# Antibody Fv variants against a Lokiarchaeota STAS/SEC14 domain-containing protein

The target is a STAS/SEC14 domain-containing protein from Candidatus Lokiarchaeota.

Target sequence: MKRGNQYYSVEADQEKNRVHFVMQGTIPDVETISNFEPDWHTTVGELKSGFTILGDLSKCAPLPEDVEALNQQVQGWLMQQGCSKVAQLVGDLNVMSQVNSFAERSGMKNVLRAFNIRRTAEMWLDMK

Starting Fv, with heavy (HC) and light (LC) chains each numbered sequentially: VH: EVQLVESGGGLVQPGGSLRLSCAASEFTISDNPMSWVRQAPGKGLEWVSVILLAVSTYYADSVKGRFTISRDSSKNTLYLQMNSLRAEDTAVYYCARNGGLNGFDYWGQGTLVTVSS VL: DIQMTQPPSPLFASVGDRVTITCRASQSISFGVAWYQQKPGKAPKLLIYKASNLESGVPSRFSGSGSETEFTLTISSLQPDDFATYYCQQSYNTPYTFGQGTKVEIK

In silico complex, binder last:
């Protein structure tokens, strides 16, 4: 079941044990996405431990500080729930380089990567 | 080891107020959803409230409008402000770490609230 | 609100018995069930989460199964330490409702 609003969506893919996540447009504040946390919680409840996330942020404007902080806290919580890999689709090569550099410096390159091509992201998530 | 310690329970008259506290150790309270759960004497468990990672709070219908869950990250402490107390609010109140789909994995010892004339 | 229904208490059993406790949700909750054990004067203890995952430190004689609306806690060979009250809880959506509990008593 797809959950969200005009700014985000989360949907469980039980066959791949994967969440399809989208953020898009210009999100003004956390109140605009007040169901963000419970929608993630319920969606992950449909999956097993070791699930992956394909996050498409390619059409998302830069997030305000409070929305960015919330998204980071939820991602940390998702790792506690058994998330194994996160692939982020981005629309900007500079953003892709920044995410991938962060993952390298923080020792997370096996769990977090940015891509500009969906198929490449999906292939990486499918690897064991 | 992870510990949760409740305090602030006691005897109060109907219509009164109490604030419960839950001090957490060995984990950061603001990085985890936290819940209050109560148990009336001789009865089952009743979920009361949750505070999520950001601003979102949720309540059982029986307490909505009367109880407020909050936290103070600088003291690593969860609170339950209980107003307009009724006899049916008499219970042991537990705080619990809400592990989400991993269940409520850590519980305090409970604190007794008695609402009686 | 999602109601969780357990069989009436008490459930009488002897040491060595296979004990099963069922829990029914009023609507589908996928795997979003946790099971707790509670002894008098103590806080509940998590046994099973996400319907079938055994919490660390819980004896392997405990197991959980089910999905959607019907869930089962099983104790394969009841031990003296297992006489207690058992609660199911849905962890899928707020409010995170509990079943009314099933007390396992000595026969």
């Amino acid at each position: 079941m797809k959950r969200g609003n005009q700014y985000y969506s989360v949907e469980a893919d039980q066959e791949k044990n994967r969440v399809h996540f989208v953020m898009q447009g210009t999100i003004p504040d956390v109140e605009t996405i007040s169901n963000f946390e419970p929608d993630w919680h319920t969606t992950v409840g449909e999956l097993k431990s070791g699930f992956t996330i394909l996050g498409d942020l390619s059409k998302c404007a830069p997030l305000p500080e409070d929305v960015e902080a919330l998204n980071q806290q939820v991602q940390g919580w998702l790792m506690q729930q058994g998330c194994s890999k996160v692939a982020q689709l981005v629309g900007d090569l500079n953003v892709m380089s920044q995410v991938n550099s962060f993952a390298e410096r923080s020792g997370m390159k096996n769990v977090l990567r940015a891509f500009n091509i969906r198929r490449t992201a999906e292939m990486w998530l499918d690897m064991k | 080891e992870v510990q949760l310690v409740e305090s602030g329970g006691g005897l109060v008259q109907p219509g009164g107020s109490l604030r419960l506290s839950c001090a957490a150790s060995e984990f950061t309270i603001s990085d985890n959803p936290m819940s209050w759960v109560r148990q009336a004497p001789g009865k089952g468990l009743e979920w009361v409230s949750v505070i999520l990672l950001a601003v979102s709070t949720y309540y059982a219908d029986s307490v909505k409008g009367r109880f407020t869950i909050s936290r103070d990250s600088s003291k690593n402490t969860l609170y339950l402000q209980m107003n307009s107390l009724r006899a049916e609010d008499t219970a042991v109140y537990y705080c619990a770490r809400n592990g989400g789909l991993n269940g409520f994995d850590y519980w305090g010892q409970g604190t007794l609230v008695t609402v009686s004339s | 609100d999602i109601q969780m229904t357990q069989p009436p208490s008490p459930l009488f059993a002897s040491v060595g018995d296979r004990v099963t406790i069922t829990c029914r949700a009023s609507q589908s909750i996928s795997f979003g069930v946790a099971w707790y054990q509670q002894k008098p004067g103590k806080a509940p203890k998590l046994l099973i989460y996400k319907a079938s995952n055994l919490e660390s430190g819980v004896p392997s004689r405990f197991s959980g199964s089910g999905s959607e609306t019907e869930f089962t806690l099983t104790i394969s060979s009841l031990q003296p330490d297992d006489f207690a009250t058992y609660y199911c809880q849905q962890s899928y959506n707020t409010p995170y409702t509990f079943g009314q509990g099933t007390k396992v008593e000595i026969k």

All structures and binding outcomes are computational estimates, and none has been measured.

## LC Ser30 to Gly, Tyr92 to Phe and Tyr96 to Thr

LC Ser30 hydrogen-bonds to the backbone of target Gly45, LC Tyr92 bonds to target Arg3 and Glu46, and LC Tyr96 rests against target His41. Substituting all three gives what is probably a much worse binder than the starting baseline. No reliable pose emerges, and the responsible substitution cannot be identified.

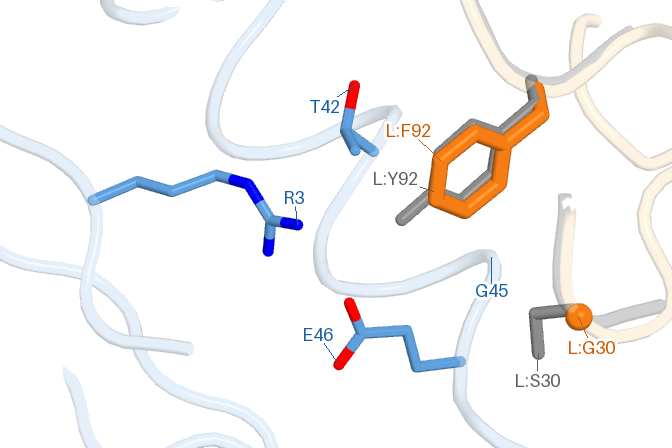
LC Tyr92 to Phe and Ser30 to Gly are overlaid on the baseline pose, with old side chains gray, new ones orange and target Arg3, Thr42, Gly45 and Glu46 blue. In every panel, a dashed line is a polar contact in that particular model; some don't hold up in repeat predictions, and the text doesn't count them.

## HC Asp31 to Pro and Leu52 to Thr, LC Phe31 to Asn

HC Leu52 packs against target Glu37 and Pro38, while HC Asp31 and LC Phe31 graze target Gln73 and Gly45, respectively. In this variant, the predicted interaction is greatly weakened. Its placement is uncertain, though the shorter threonine may leave Pro38 poorly covered.

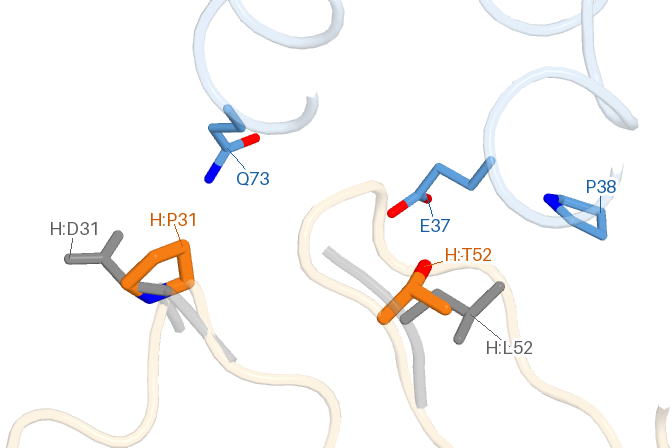
HC Leu52 to Thr and Asp31 to Pro are overlaid on the baseline pose near target Glu37, Pro38 and Gln73.

## LC Tyr96 to Phe

LC Tyr96, in CDR-L3, lies against target His41. Removing its hydroxyl makes predicted binding stronger, and this variant becomes the baseline. Phenylalanine keeps the ring contact, probably without the cost of burying an unpaired polar group.

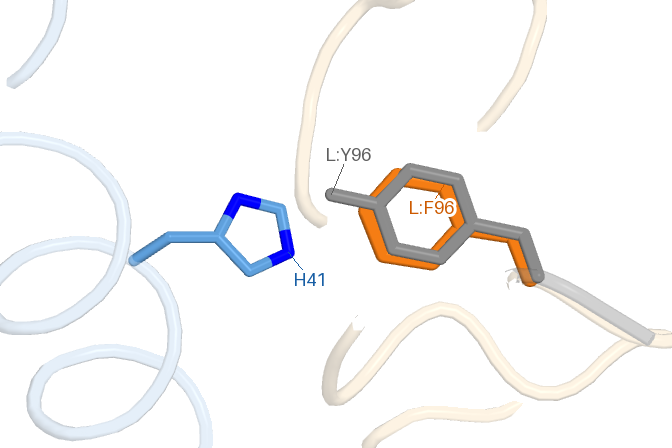
LC Tyr96 to Phe is shown beside target His41.

## HC Leu52 to Pro and Leu53 to Lys, LC Ser91 to Asp

HC Leu52 covers target Glu37 and Pro38, HC Leu53 contacts target Glu37, Gln73 and Val74, and the LC Ser91 backbone bonds to target His41. The combination is probably a far worse binder, with no dependable pose. Proline may distort CDR-H2, and lysine may suit the nonpolar Val74 poorly.

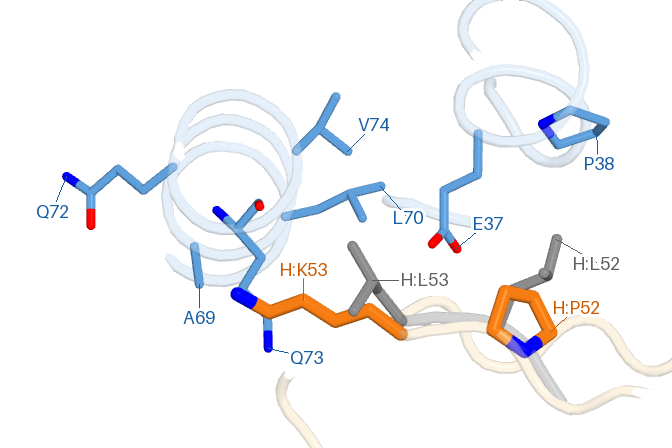
HC Leu53 to Lys and Leu52 to Pro are overlaid on the baseline pose near target Glu37, Pro38, Gln73 and Val74.

## HC Gly99 to Gln

The backbone of HC Gly99, in CDR-H3, hydrogen-bonds to target Gln81. With glutamine here, the modelled interaction is greatly weakened. The complex cannot be placed confidently, possibly because the loop favors glycine's conformational freedom.

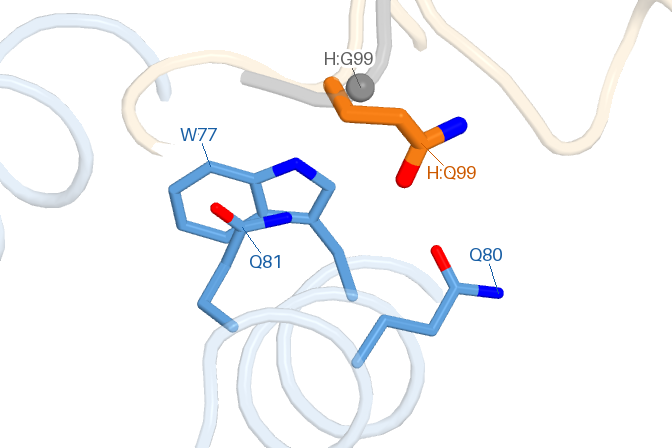
HC Gly99 to Gln is overlaid on the baseline pose near target Trp77, Gln80 and Gln81.

## HC Leu52 to Met and Asn98 to Glu

HC Leu52 sits against target Glu37 and Pro38, whereas HC Asn98 has no stable contact. Together, the substitutions make predicted binding stronger, and both enter the baseline.

Methionine preserves the packing, and HC Glu98 hydrogen-bonds to target His41, whose ring is a natural partner for a carboxylate. Backbone bonds also form from HC Leu53 to target Gln73 and from HC Val55 and Ser56 to target Glu37, while the HC Gly99 and LC Ser30 bonds disappear. The gain may reflect both the His41 bond and a better-seated CDR-H2.

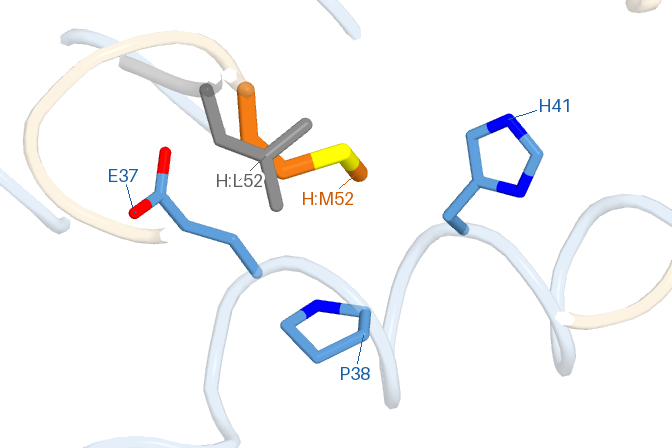
HC Leu52 to Met is shown with target Glu37, Pro38 and His41.

## HC Ile29 to Val, Glu98 to Asn and Gly99 to Lys

HC Ile29 makes no lasting contact, HC Glu98 bonds to target His41, and HC Gly99 brushes target Gln81. This variant is probably a worse binder. HC Lys99 makes a backbone bond to Gln81, so a side chain can fit there. However, HC Asn98 loses His41, and HC Val55 and Ser56 release target Glu37, which plausibly outweighs the contacts gained.

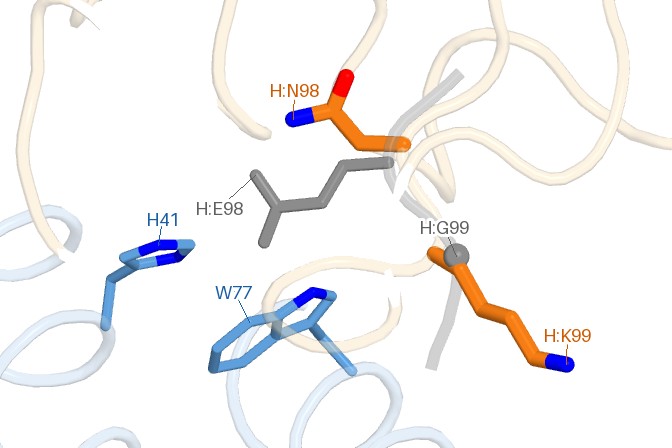
HC Gly99 to Lys and Glu98 to Asn are shown with target His41 and Trp77.

## LC Tyr92 to His

LC Tyr92 hydrogen-bonds to target Arg3 and Glu46 and packs against target Thr42 and Glu46. In the histidine variant, the predicted interaction is strengthened, giving a new baseline. The smaller ring keeps the packing and a backbone bond to Thr42 but drops the Arg3 and Glu46 bonds. These appear dispensable, although the contacts do not explain the gain.

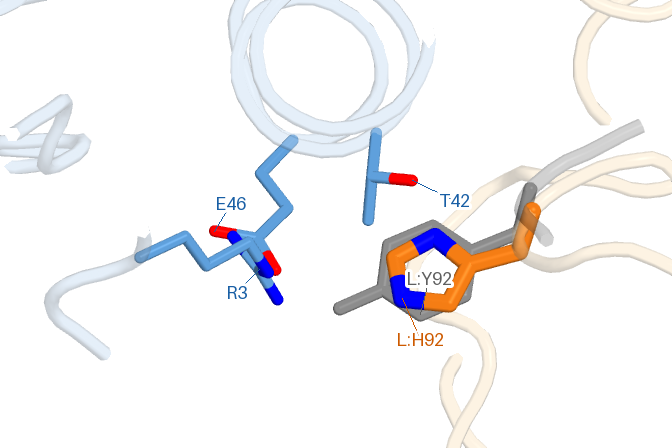
LC Tyr92 to His is shown with target Arg3, Thr42 and Glu46.

## LC Phe31 to Tyr and Ser52 to Asp

LC Phe31 skims target Gly45 and Glu46, and LC Ser52 has no stable partner. The pair makes predicted binding much weaker. Yet LC Tyr31 packs against target Glu46 and Lys48, and LC Asp52 forms a salt bridge with Lys48. These added contacts leave the decline unexplained.

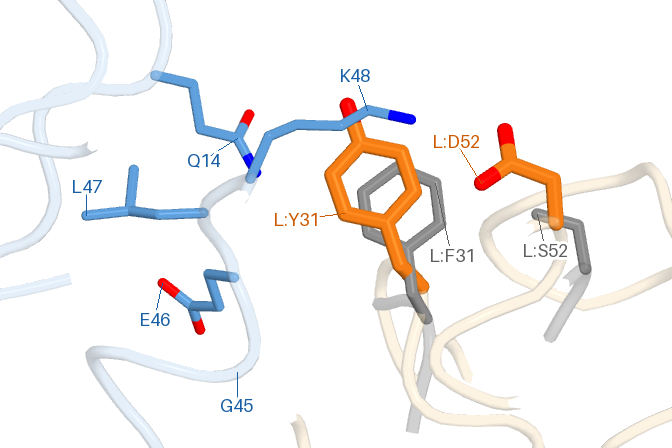
LC Phe31 to Tyr and Ser52 to Asp are shown near target Gly45, Glu46 and Lys48.

## LC Ile29 to Val, Gly32 to Ala and Asn93 to Asp

Of these residues, only LC Asn93 engages the target, through a hydrogen bond to Thr42. The variant is probably a much worse binder. LC Asp93 loses that bond, perhaps because it cannot donate as the amide does. LC Ala32 grazes target Gly45 and LC Ser30 gains a bond to target Gln14, so a shift in CDR-L1 may also contribute.

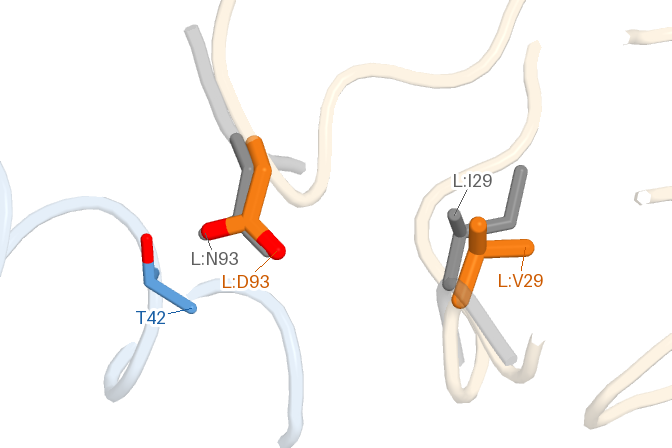
LC Asn93 to Asp and Ile29 to Val are shown with target Thr42.

## LC Ser52 to Asp

LC Ser52, in CDR-L2, makes no consistent target contact. With aspartate alone, the modelled interaction is weakened. No salt bridge persists this time. Both aspartate variants fare poorly, suggesting an unfavorable charge or loop effect that direct contacts do not reveal.

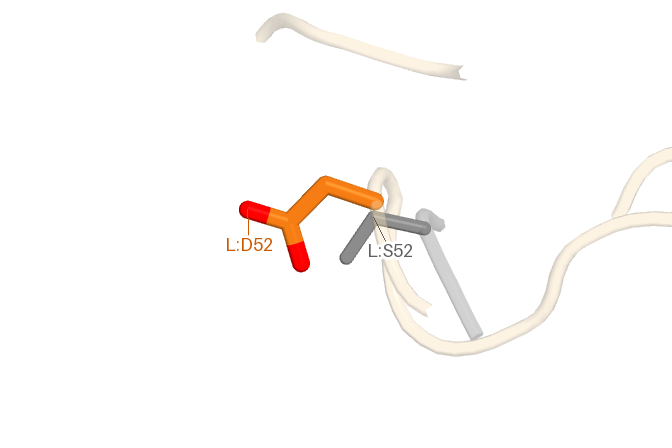
LC Ser52 to Asp is shown, with no target residue close enough to draw.

## HC Ser56 to Ile

HC Ser56 hydrogen-bonds to the backbone of target Ser34 and to target Glu37. Isoleucine makes predicted binding far weaker. No reliable pose results, probably because a bulky, branched side chain without a hydroxyl fits this polar site badly.

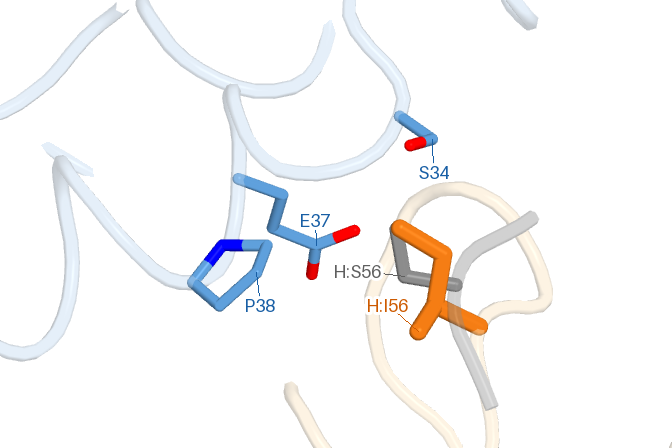
HC Ser56 to Ile is overlaid on the baseline pose near target Ser34, Glu37 and Pro38.

## HC Tyr58 to Lys, LC Phe31 to Tyr and Ser91 to Leu

HC Tyr58 bonds to target Asn35 and rests on target Pro38. LC Phe31 lightly touches target Gly45 and Glu46, and LC Ser91 grazes target His41. The variant is probably a better binder, and all three substitutions join the baseline.

HC Lys58 retains the Asn35 bond without the packing, both LC residues remain marginal contacts, and HC Ser56 loses its side-chain bond to target Glu37. Nothing here clearly explains the gain, and no substitution can be credited alone.

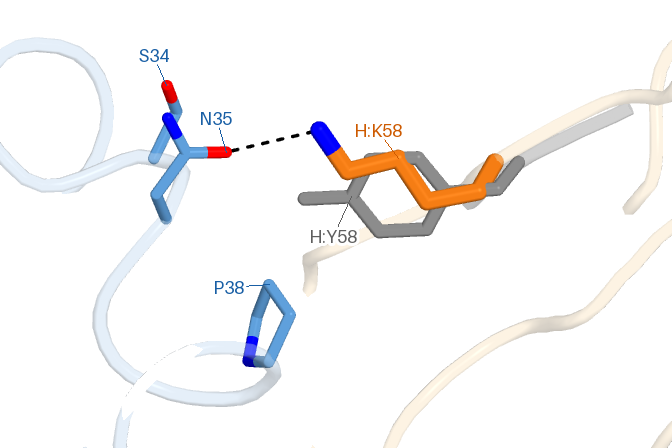
HC Tyr58 to Lys is shown with target Ser34, Asn35 and Pro38.

## HC Asp31 to Asn and Pro33 to Ser, LC Tyr31 to Asn

HC Asp31 and Pro33 brush target Trp77, while LC Tyr31 skims target Gly45, Glu46 and Lys48. In this variant, the predicted interaction is greatly weakened. Both HC positions leave Trp77, and HC Ser30 and Leu53 lose their hold on target Gln73. Proline's rigidity may help to position these loops.

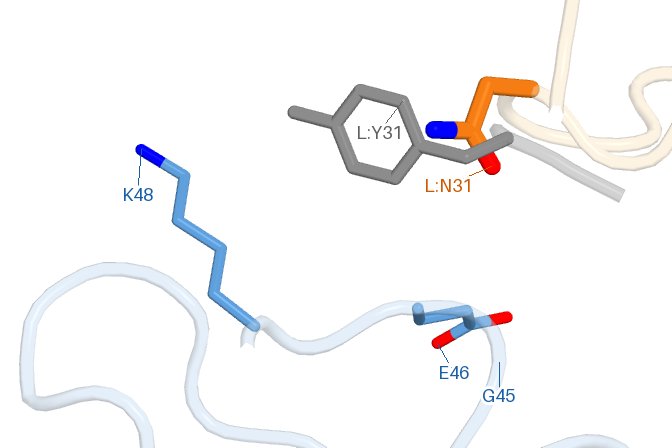
LC Tyr31 to Asn is shown with target Gly45, Glu46 and Lys48.

## LC Tyr31 to Arg

LC Tyr31 has only glancing contacts with target Gly45, Glu46 and Lys48. Arginine leaves predicted binding about the same, and the baseline stands. It forms no stable contact, so the tyrosine contacts probably contribute little. This also points toward the HC substitutions as the cause of the preceding decline.

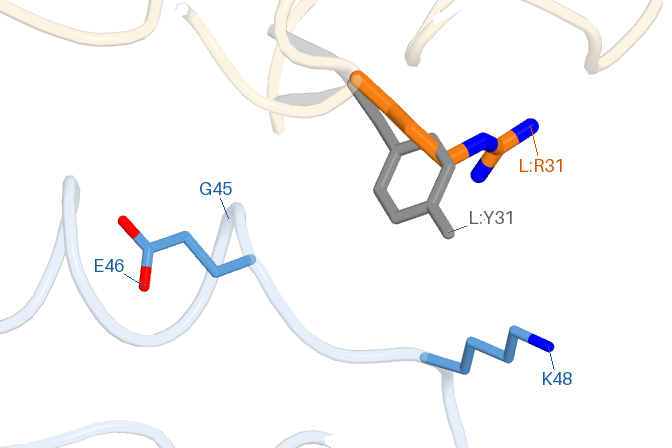
LC Tyr31 to Arg is shown with target Gly45, Glu46 and Lys48.

## Best design and target preferences

The best design carries HC Met52, Lys58 and Glu98 with LC Tyr31, Leu91, His92 and Phe96. Its pose is modelled confidently, and it is predicted to bind far better than the starting Fv.

Final sequence: VH: EVQLVESGGGLVQPGGSLRLSCAASEFTISDNPMSWVRQAPGKGLEWVSVIMLAVSTKYADSVKGRFTISRDSSKNTLYLQMNSLRAEDTAVYYCAREGGLNGFDYWGQGTLVTVSS VL: DIQMTQPPSPLFASVGDRVTITCRASQSISYGVAWYQQKPGKAPKLLIYKASNLESGVPSRFSGSGSETEFTLTISSLQPDDFATYYCQQLHNTPFTFGQGTKVEIK

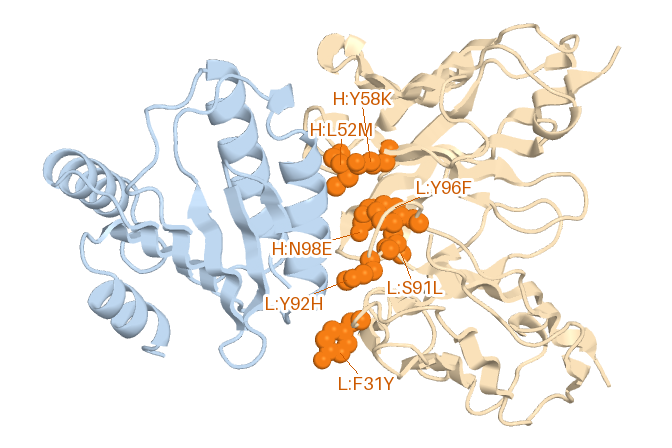
The final complex shows the target in pale blue, the binder in pale orange and the substituted side chains as orange spheres.

The predictions favor surrounding target His41 with nonpolar side chains (HC Met52, HC Leu101 and LC Phe96) and a hydrogen-bond acceptor (HC Glu98). Target Glu37 is held by the backbone of HC residues 53 to 56, with a small, polar serine preferred at HC 56. HC Leu53 supplies hydrophobic cover for target Val74 and Trp77, and HC Lys58 offers a donor to target Asn35. Target Thr42 and Glu46 suit a compact ring at LC 92 beside an amide at LC 93.

The predictions disfavor isoleucine at HC 56, glutamine at HC 99 and aspartate at LC 52, even when it reaches target Lys48. Proline or threonine at HC 52, lysine at HC 53, serine at HC 33 and aspartate at LC 93 also warrant caution, although each appears only in combination with other substitutions.